Interviewer: The target is a type II toxin-antitoxin system HicA family toxin: MGQRLPPVKWKELVKKLQQFGFSGPFIGGRHPYMVKGNLVLTIPNPHKGDIGIVLLLKILKQARINKDEWLNQ

The starting nanobody, numbered sequentially along its chain, is: QVQLVESGGGSVQAGGSLRLSCAASGKTSSLYLMGWFRQAPGKEREGVAALIPSSGNTYYADSVKGRFTVSLDNAKNTVYLQMNSLKPEDTALYYCAAVEKTRDRDPLTRQINYWGQGTQVTVSA

Predicted structure:
């Protein structure tokens, strides 16, 4: 039985990405971003509502964070 | 291919100011983002400030907002970091970094392609 990945607030996504070693967020331009090593990862802020599951899965894939690691953090 | 050369580092007392320069040479028209990172002894390298040359959009770490300003002189292909109200915790080796444009107009991820060698900033109490 696999856990379903819930939507997440932008602030929570940022906080958990920091726990995975991302520096940031860097805010001031159109879209905030975070950095780990040479990777620059855009973290769009919806301002209203959650970051949806489709975007969250894409962010986790690009951050090289698997779903189980994310859910257990 | 792009080369980045930092200058302007030095020693100042807390509350002082410094201006760092990053001169870019080579295929600078290929750059999407230019910015500054820093690394203090025993710490991870962290982002400080950046800008997008084509739009003028800027980004800042929370720890430097209101104190640091990043700017670009297109004629000289030089990015500046104006550092005001300096604190001892700003002591670090400061690196210029750059990201190339991609075919994707709005990619979720990009890669830092170029790093300078760094310029030291030391802020004494």
């Amino acid at each position: 039985m696999g856990q379903r990945l819930p939507p997440v607030k932008w602030k929570e996504l940022v906080k958990k990405l920091q726990q995975f070693g991302f520096s940031g967020p860097f805010i001031g331009g159109r879209h905030p971003y975070m950095v780990k090593g040479n990777l620059v990862l855009t973290i769009p802020n919806p301002h209203k509502g959650d970051i949806g599951i489709v975007l969250l899965l894409k962010i986790l894939k690009q951050a090289r964070i698997n779903k189980d690691e994310w859910l257990n953090q | 291919q792009v080369q980045l050369v930092e200058s302007g580092g030095g020693s100042v007392q807390a509350g002082g100011s410094l201006r760092l320069s990053c001169a870019a040479s080579g295929k600078t028209s290929s750059l999407y983002l230019m910015g500054w990172f820093r690394q203090a002894p025993g710490k991870e390298r962290e982002g400080v400030a950046a800008l997008i040359p084509s739009s003028g959009n800027t980004y800042y770490a929370d720890s430097v907002k209101g104190r640091f300003t990043v700017s670009l002189d297109n004629a000289k292909n030089t990015v500046y970091l104006q550092m005001n109200s300096l604190k001892p915790e700003d002591t670090a080796l400061y690196y210029c970094a750059a990201v190339e444009k991609t075919r994707d107009r709005d990619p979720l991820t990009r890669q830092i392609n170029y790093w300078g060698q760094g310029t030291q900033v030391t802020v004494s109490a």

Designer: All structures and binding effects here are computed estimates that only experiments could confirm.

Interviewer: The first variant is Y59D+L108H. Binder Y59, in CDR2, packs against target F26, I27, G29 and Y33. Binder L108, in CDR3, lies against target L41, T42, K58, I59 and Q62.

Designer: The pair is expected to reduce affinity sharply, and no reliable pose emerges. Both replacements put polar groups against largely nonpolar surfaces, so either could be responsible.

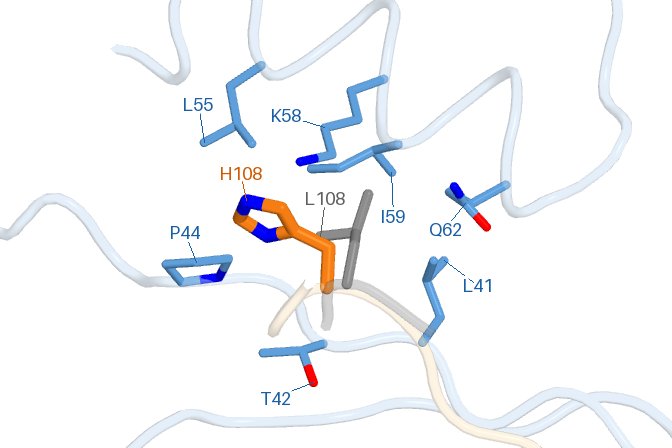
L108H is shown near target L41, T42, K58, I59 and Q62, with the old side chain gray, the new one orange and the target's residues blue. In every panel, a dashed line is a polar contact in that particular model; a bond that most other predictions lack is treated as absent in the text.

Interviewer: What about V99A+R110K in CDR3? V99 grazes target V40, and R110 pairs with it through backbone hydrogen bonding.

Designer: This is predicted to be strongly deleterious, with no dependable pose. Lysine could make the same backbone bond, so the contacts don't explain it.

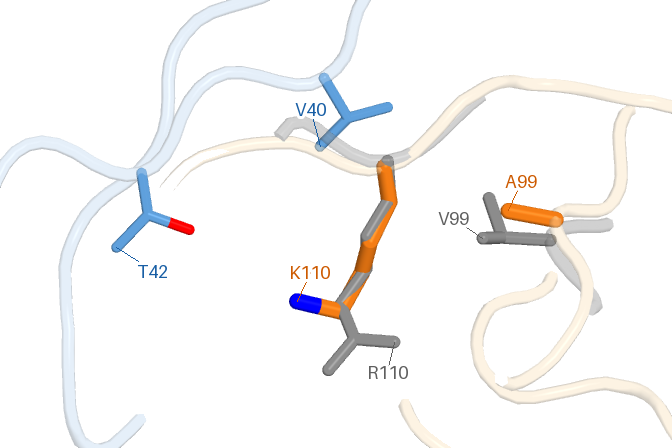
R110K and V99A are shown with target V40 and T42.

Interviewer: T109A replaces a CDR3 threonine that touches target L39 and hydrogen-bonds to target Q62.

Designer: It is expected to enhance affinity and joins the parent sequence. Alanine keeps only packing against Q62, while binder L108 trades Q62 for target P44. The hydrogen bond appears dispensable, and a smaller residue may let the loop settle better.

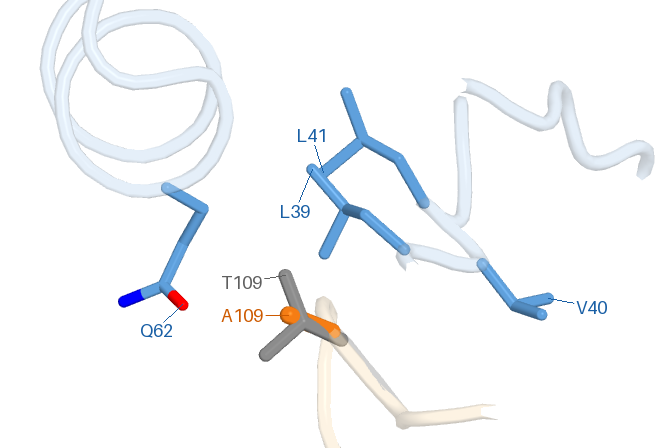
T109A is shown with target L39, V40, L41 and Q62.

Interviewer: S29F+I52N changes CDR1 and CDR2 residues that have no steady target contact.

Designer: The combination is predicted to be beneficial, and both are carried forward. Neither new residue makes steady contact, but binder L33 now packs against target Y33. The effect may be indirect, through loop shape, and can't be assigned to either replacement.

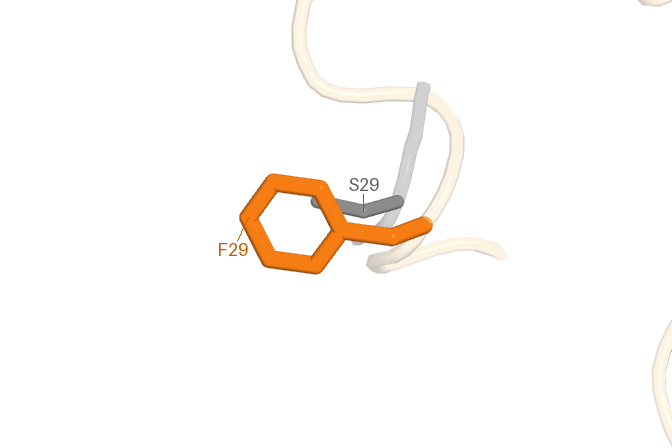
S29F is shown, with no target residue close enough to draw.

Interviewer: And T58R? This CDR2 threonine only brushes target I27, G28 and G29.

Designer: That is predicted to be neutral, so the parent sequence stays. Arginine brushes the same residues, apparently finding no partner for its charge.

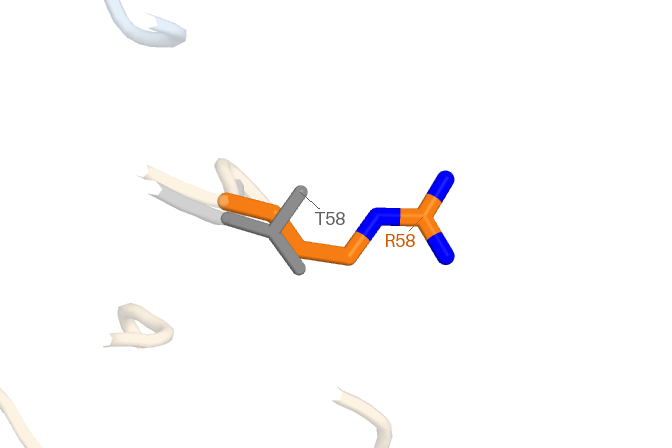
T58R is shown, with no target residue near enough to include.

Interviewer: Next is Y59F+L108I. Binder Y59 covers target F26 through G29 and Y33, while L108 meets target T42, P44, L55 and K58.

Designer: Together they are expected to reduce affinity. Phenylalanine keeps tyrosine's packing partners. Isoleucine retains the backbone bond to T42 but leaves P44 and L55 for I59 and Q62. Its earlier branching may fit less well, or the tyrosine hydroxyl may matter.

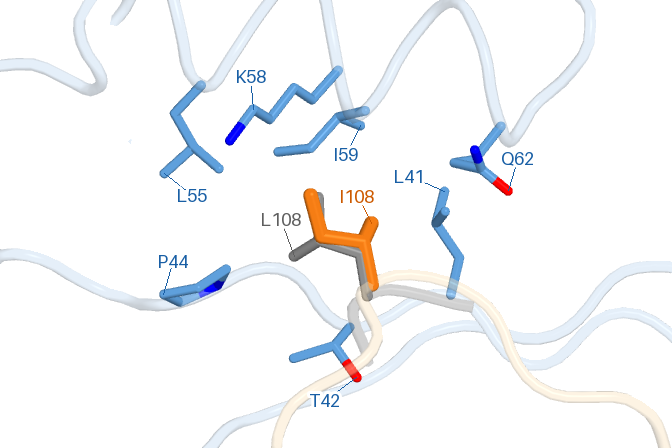
L108I is shown among target T42, P44, L55, K58, I59 and Q62.

Interviewer: What does Y59W alone do at that same target loop?

Designer: It is predicted to be highly deleterious. The pose shifts, placing tryptophan against target S23, G24 and F26. Binder A50 and I112 gain contacts, but N57 loses target G29 and A61 loses target F26. The larger ring probably cannot fit tyrosine's site.

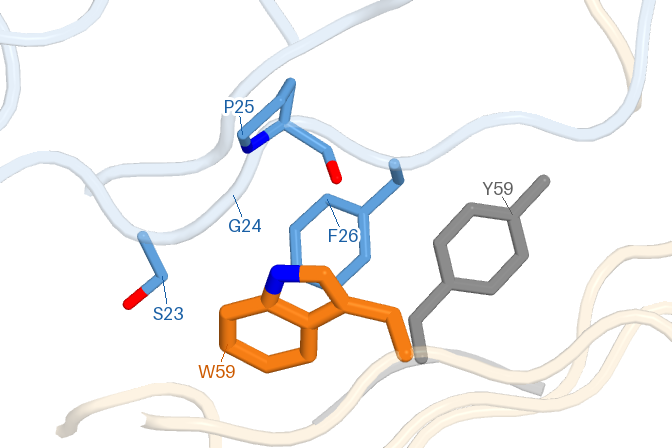
Y59W is shown with target S23, G24, P25 and F26, the old binder laid onto the new pose.

Interviewer: Y59S+I112T changes that tyrosine along with a CDR3 isoleucine, which packs against target N38 and V40 and bonds to the N38 backbone.

Designer: A large reduction in affinity is expected, and the pose is uncertain. Both residues become smaller and more polar, plausibly stripping packing from separate parts of the interface.

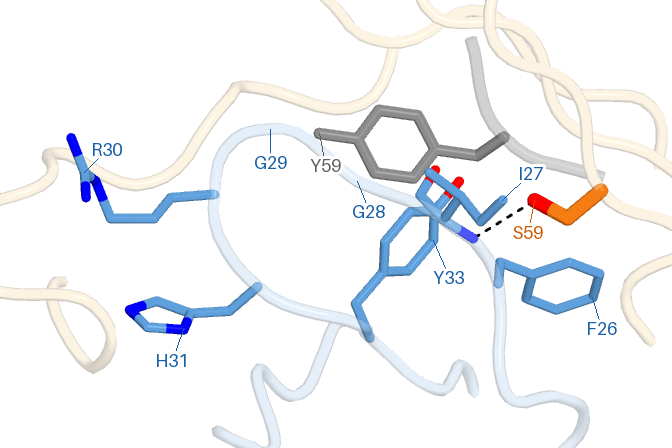
Y59S is shown with target F26 through H31 and Y33.

Interviewer: How about L108R+R110Y? The old residues make backbone bonds to target T42 and V40, respectively, and the leucine also packs against T42, P44, L55 and K58.

Designer: The prediction is strongly deleterious, although both backbone bonds survive. R108 packs only against T42 and Q62, and binder L33 loses target Y33. Arginine may suit this greasy patch poorly, especially beside positively charged K58, though Y110 could contribute.

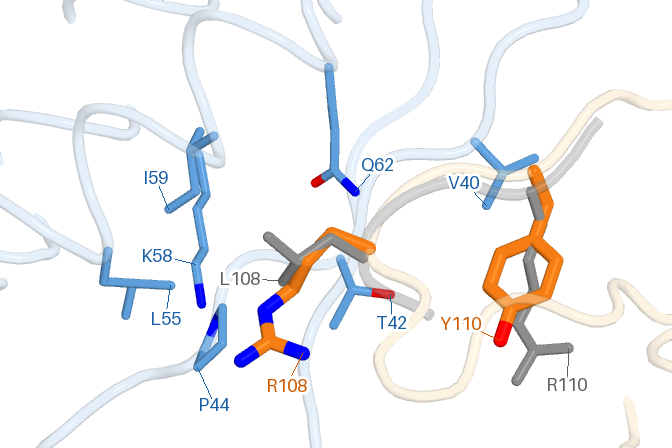
L108R and R110Y are shown with target V40, T42, P44, L55, K58, I59 and Q62.

Interviewer: Then comes N57D+T58R in CDR2. N57 rests on target G29, and T58 skims the same loop.

Designer: This is expected to enhance affinity, and both enter the parent sequence. D57 forms a salt bridge with target R30 and hydrogen-bonds to its backbone. R58 pairs with the target G29 backbone, and binder Y59 gains packing and a hydrogen bond with target H31, though L108 loses target L55. Since T58R alone is predicted to be neutral, aspartate's charge pairing is the likely driver, but the replacements could cooperate.

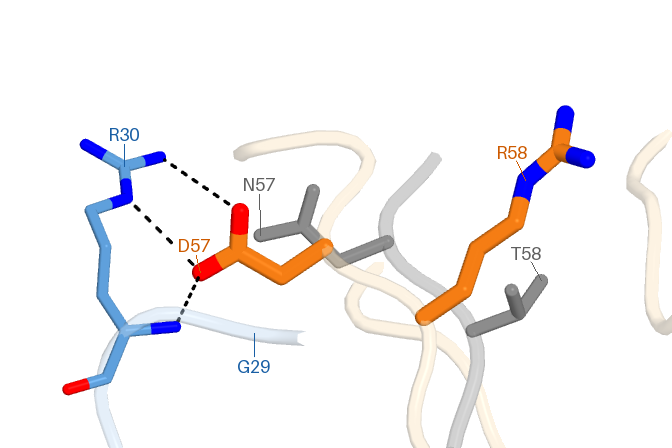
N57D and T58R are shown with target G29 and R30.

Interviewer: I112H replaces just the isoleucine lying against target N38 and V40.

Designer: Affinity is expected to fall steeply, and no trustworthy pose is found. A flat, polar ring probably substitutes poorly for aliphatic packing against V40, which may also support the backbone pairing.

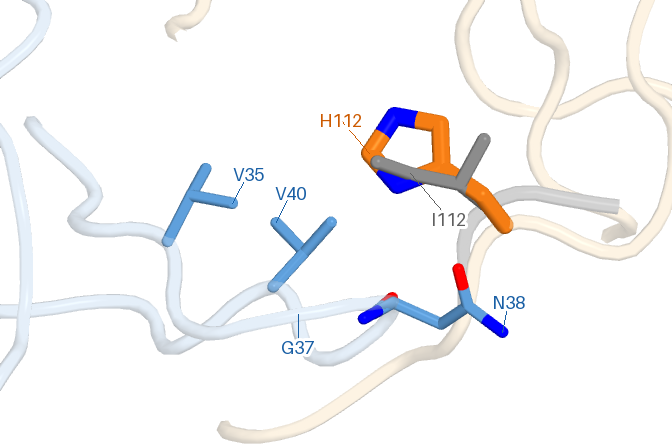
I112H is shown with target V35, G37, N38 and V40.

Interviewer: What of S55R+Y59R? In CDR2, S55 barely reaches target R30. Y59 now packs against target F26, I27, G29, H31, P32 and Y33, and bonds to the H31 backbone.

Designer: It is predicted to be deleterious. R55 has no steady contact. R59 keeps the H31 bond but loses packing with F26, G29, H31 and P32, while binder D57 lets go of R30. Added positive charge near R30 and the missing ring are both plausible causes.

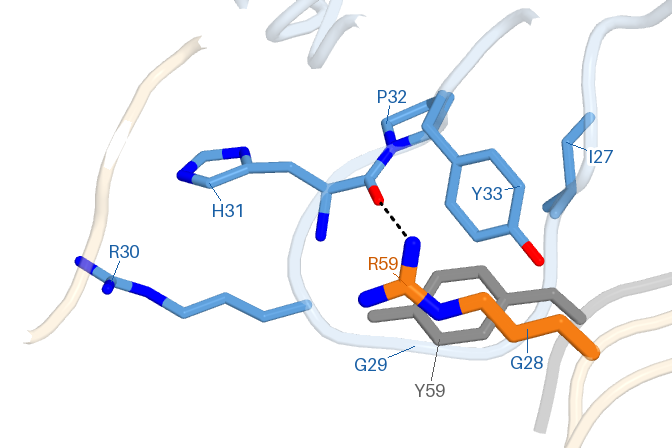
Y59R is shown with target I27 through Y33.

Interviewer: L33W+R110L changes the CDR1 leucine touching target Y33 and the arginine paired with the target V40 backbone.

Designer: This is expected to reduce affinity greatly, with no convincing pose. Tryptophan may crowd Y33, or R110's side chain may support CDR3 in ways the contacts don't reveal.

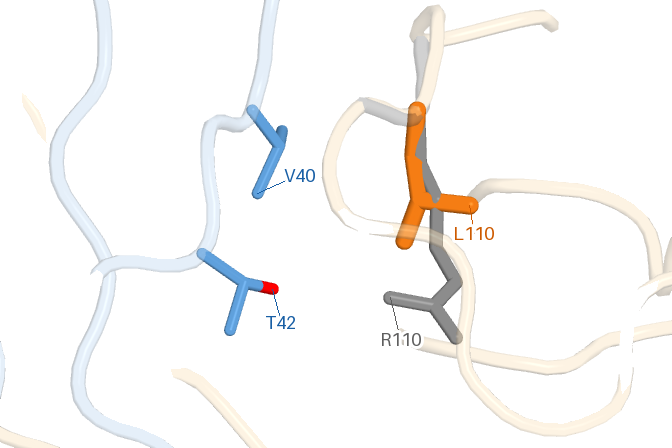
R110L is shown with target V40 and T42.

Interviewer: And R58E+D106F? Binder R58 bonds to the target G29 backbone, while D106, in CDR3, hardly touches target K58.

Designer: The predicted effect is neutral, leaving the parent sequence unchanged. E58 keeps the backbone bond despite the charge reversal, suggesting that this side chain matters little. F106 gains a backbone hydrogen bond to K58, and L108 another to target T42, without evident benefit.

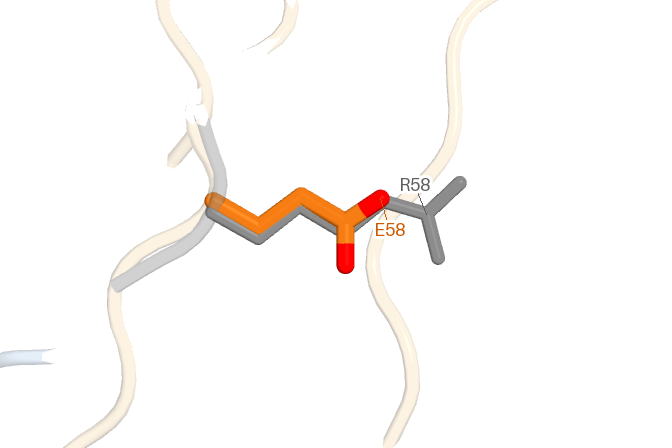
R58E is shown, with no target residue within drawing range.

Interviewer: Y59I puts an aliphatic residue where tyrosine spans the target loop and bonds to H31.

Designer: That is predicted to be severely deleterious. Isoleucine still touches target F26, I27 and Y33, but loses G29, H31 and P32. Binder L33 loses target Y33, and D57 loses its packing and backbone bond with target R30. Hydrophobicity alone seems insufficient without tyrosine's reach and hydroxyl.

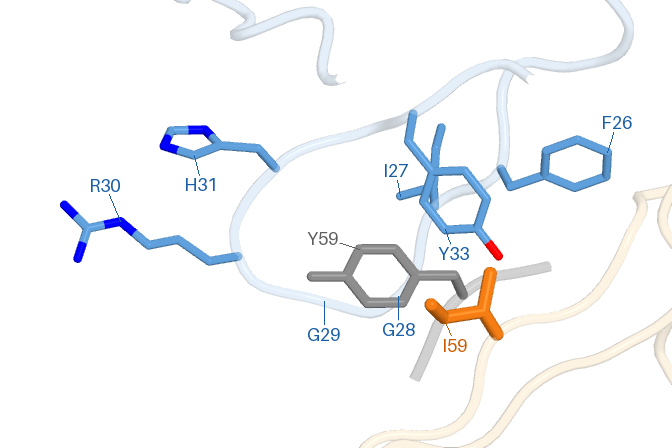
Y59I is shown with target F26 through H31 and Y33.

Interviewer: Y59Q+L108V changes that tyrosine and the leucine now against target T42, P44, K58 and I59.

Designer: Expected affinity drops markedly. Glutamine bonds to the target F26 and H31 backbones, but the D57 salt bridge and R58 backbone bond disappear. Valine keeps the T42 bond yet packs only against K58 and Q62. Hydrogen bonds apparently cannot make up for the lost ring and shorter side chain.

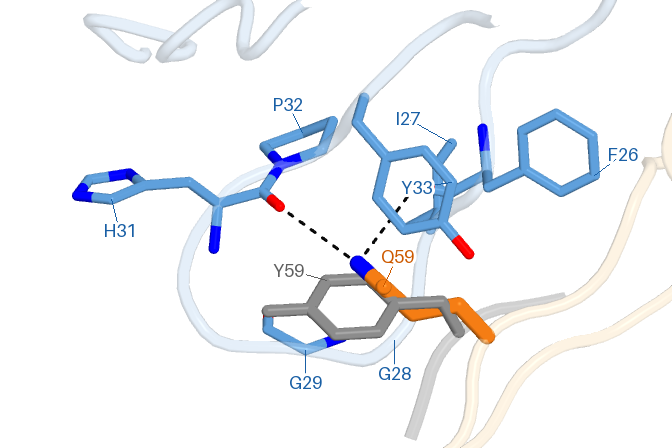
Y59Q is shown with target F26, I27, G28, G29, H31, P32 and Y33.

Interviewer: Which design comes out best overall?

Designer: The one carrying S29F+I52N+N57D+T58R+T109A, with a confidently modelled interface and much higher predicted affinity than the start: QVQLVESGGGSVQAGGSLRLSCAASGKTFSLYLMGWFRQAPGKEREGVAALNPSSGDRYYADSVKGRFTVSLDNAKNTVYLQMNSLKPEDTALYYCAAVEKTRDRDPLARQINYWGQGTQVTVSA

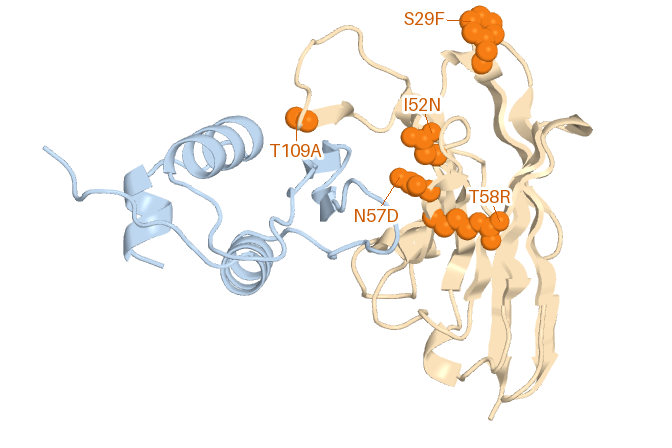
The final complex has the target in pale blue, the binder in pale orange and side chains differing from the start as orange spheres.

Interviewer: What does this target want from a binder?

Designer: The predictions favor gripping the target's F26 to Y33 loop with tyrosine at binder position 59 and aspartate at 57, facing target R30. Position 58 contributes backbone bonding and appears tolerant of either charge.

In CDR3, they favor backbone pairing of binder 108, 110 and 112 with target T42, V40 and N38, with leucine at 108, a small alanine at 109 and isoleucine at 112. Binder L33 adds packing on target Y33, while framework F37, Y60, A61 and W115 complete the interface.

They argue against tryptophan or isoleucine at 59 and histidine at 112. Keeping L108 and R110 also looks prudent, although their replacements only appear alongside other changes.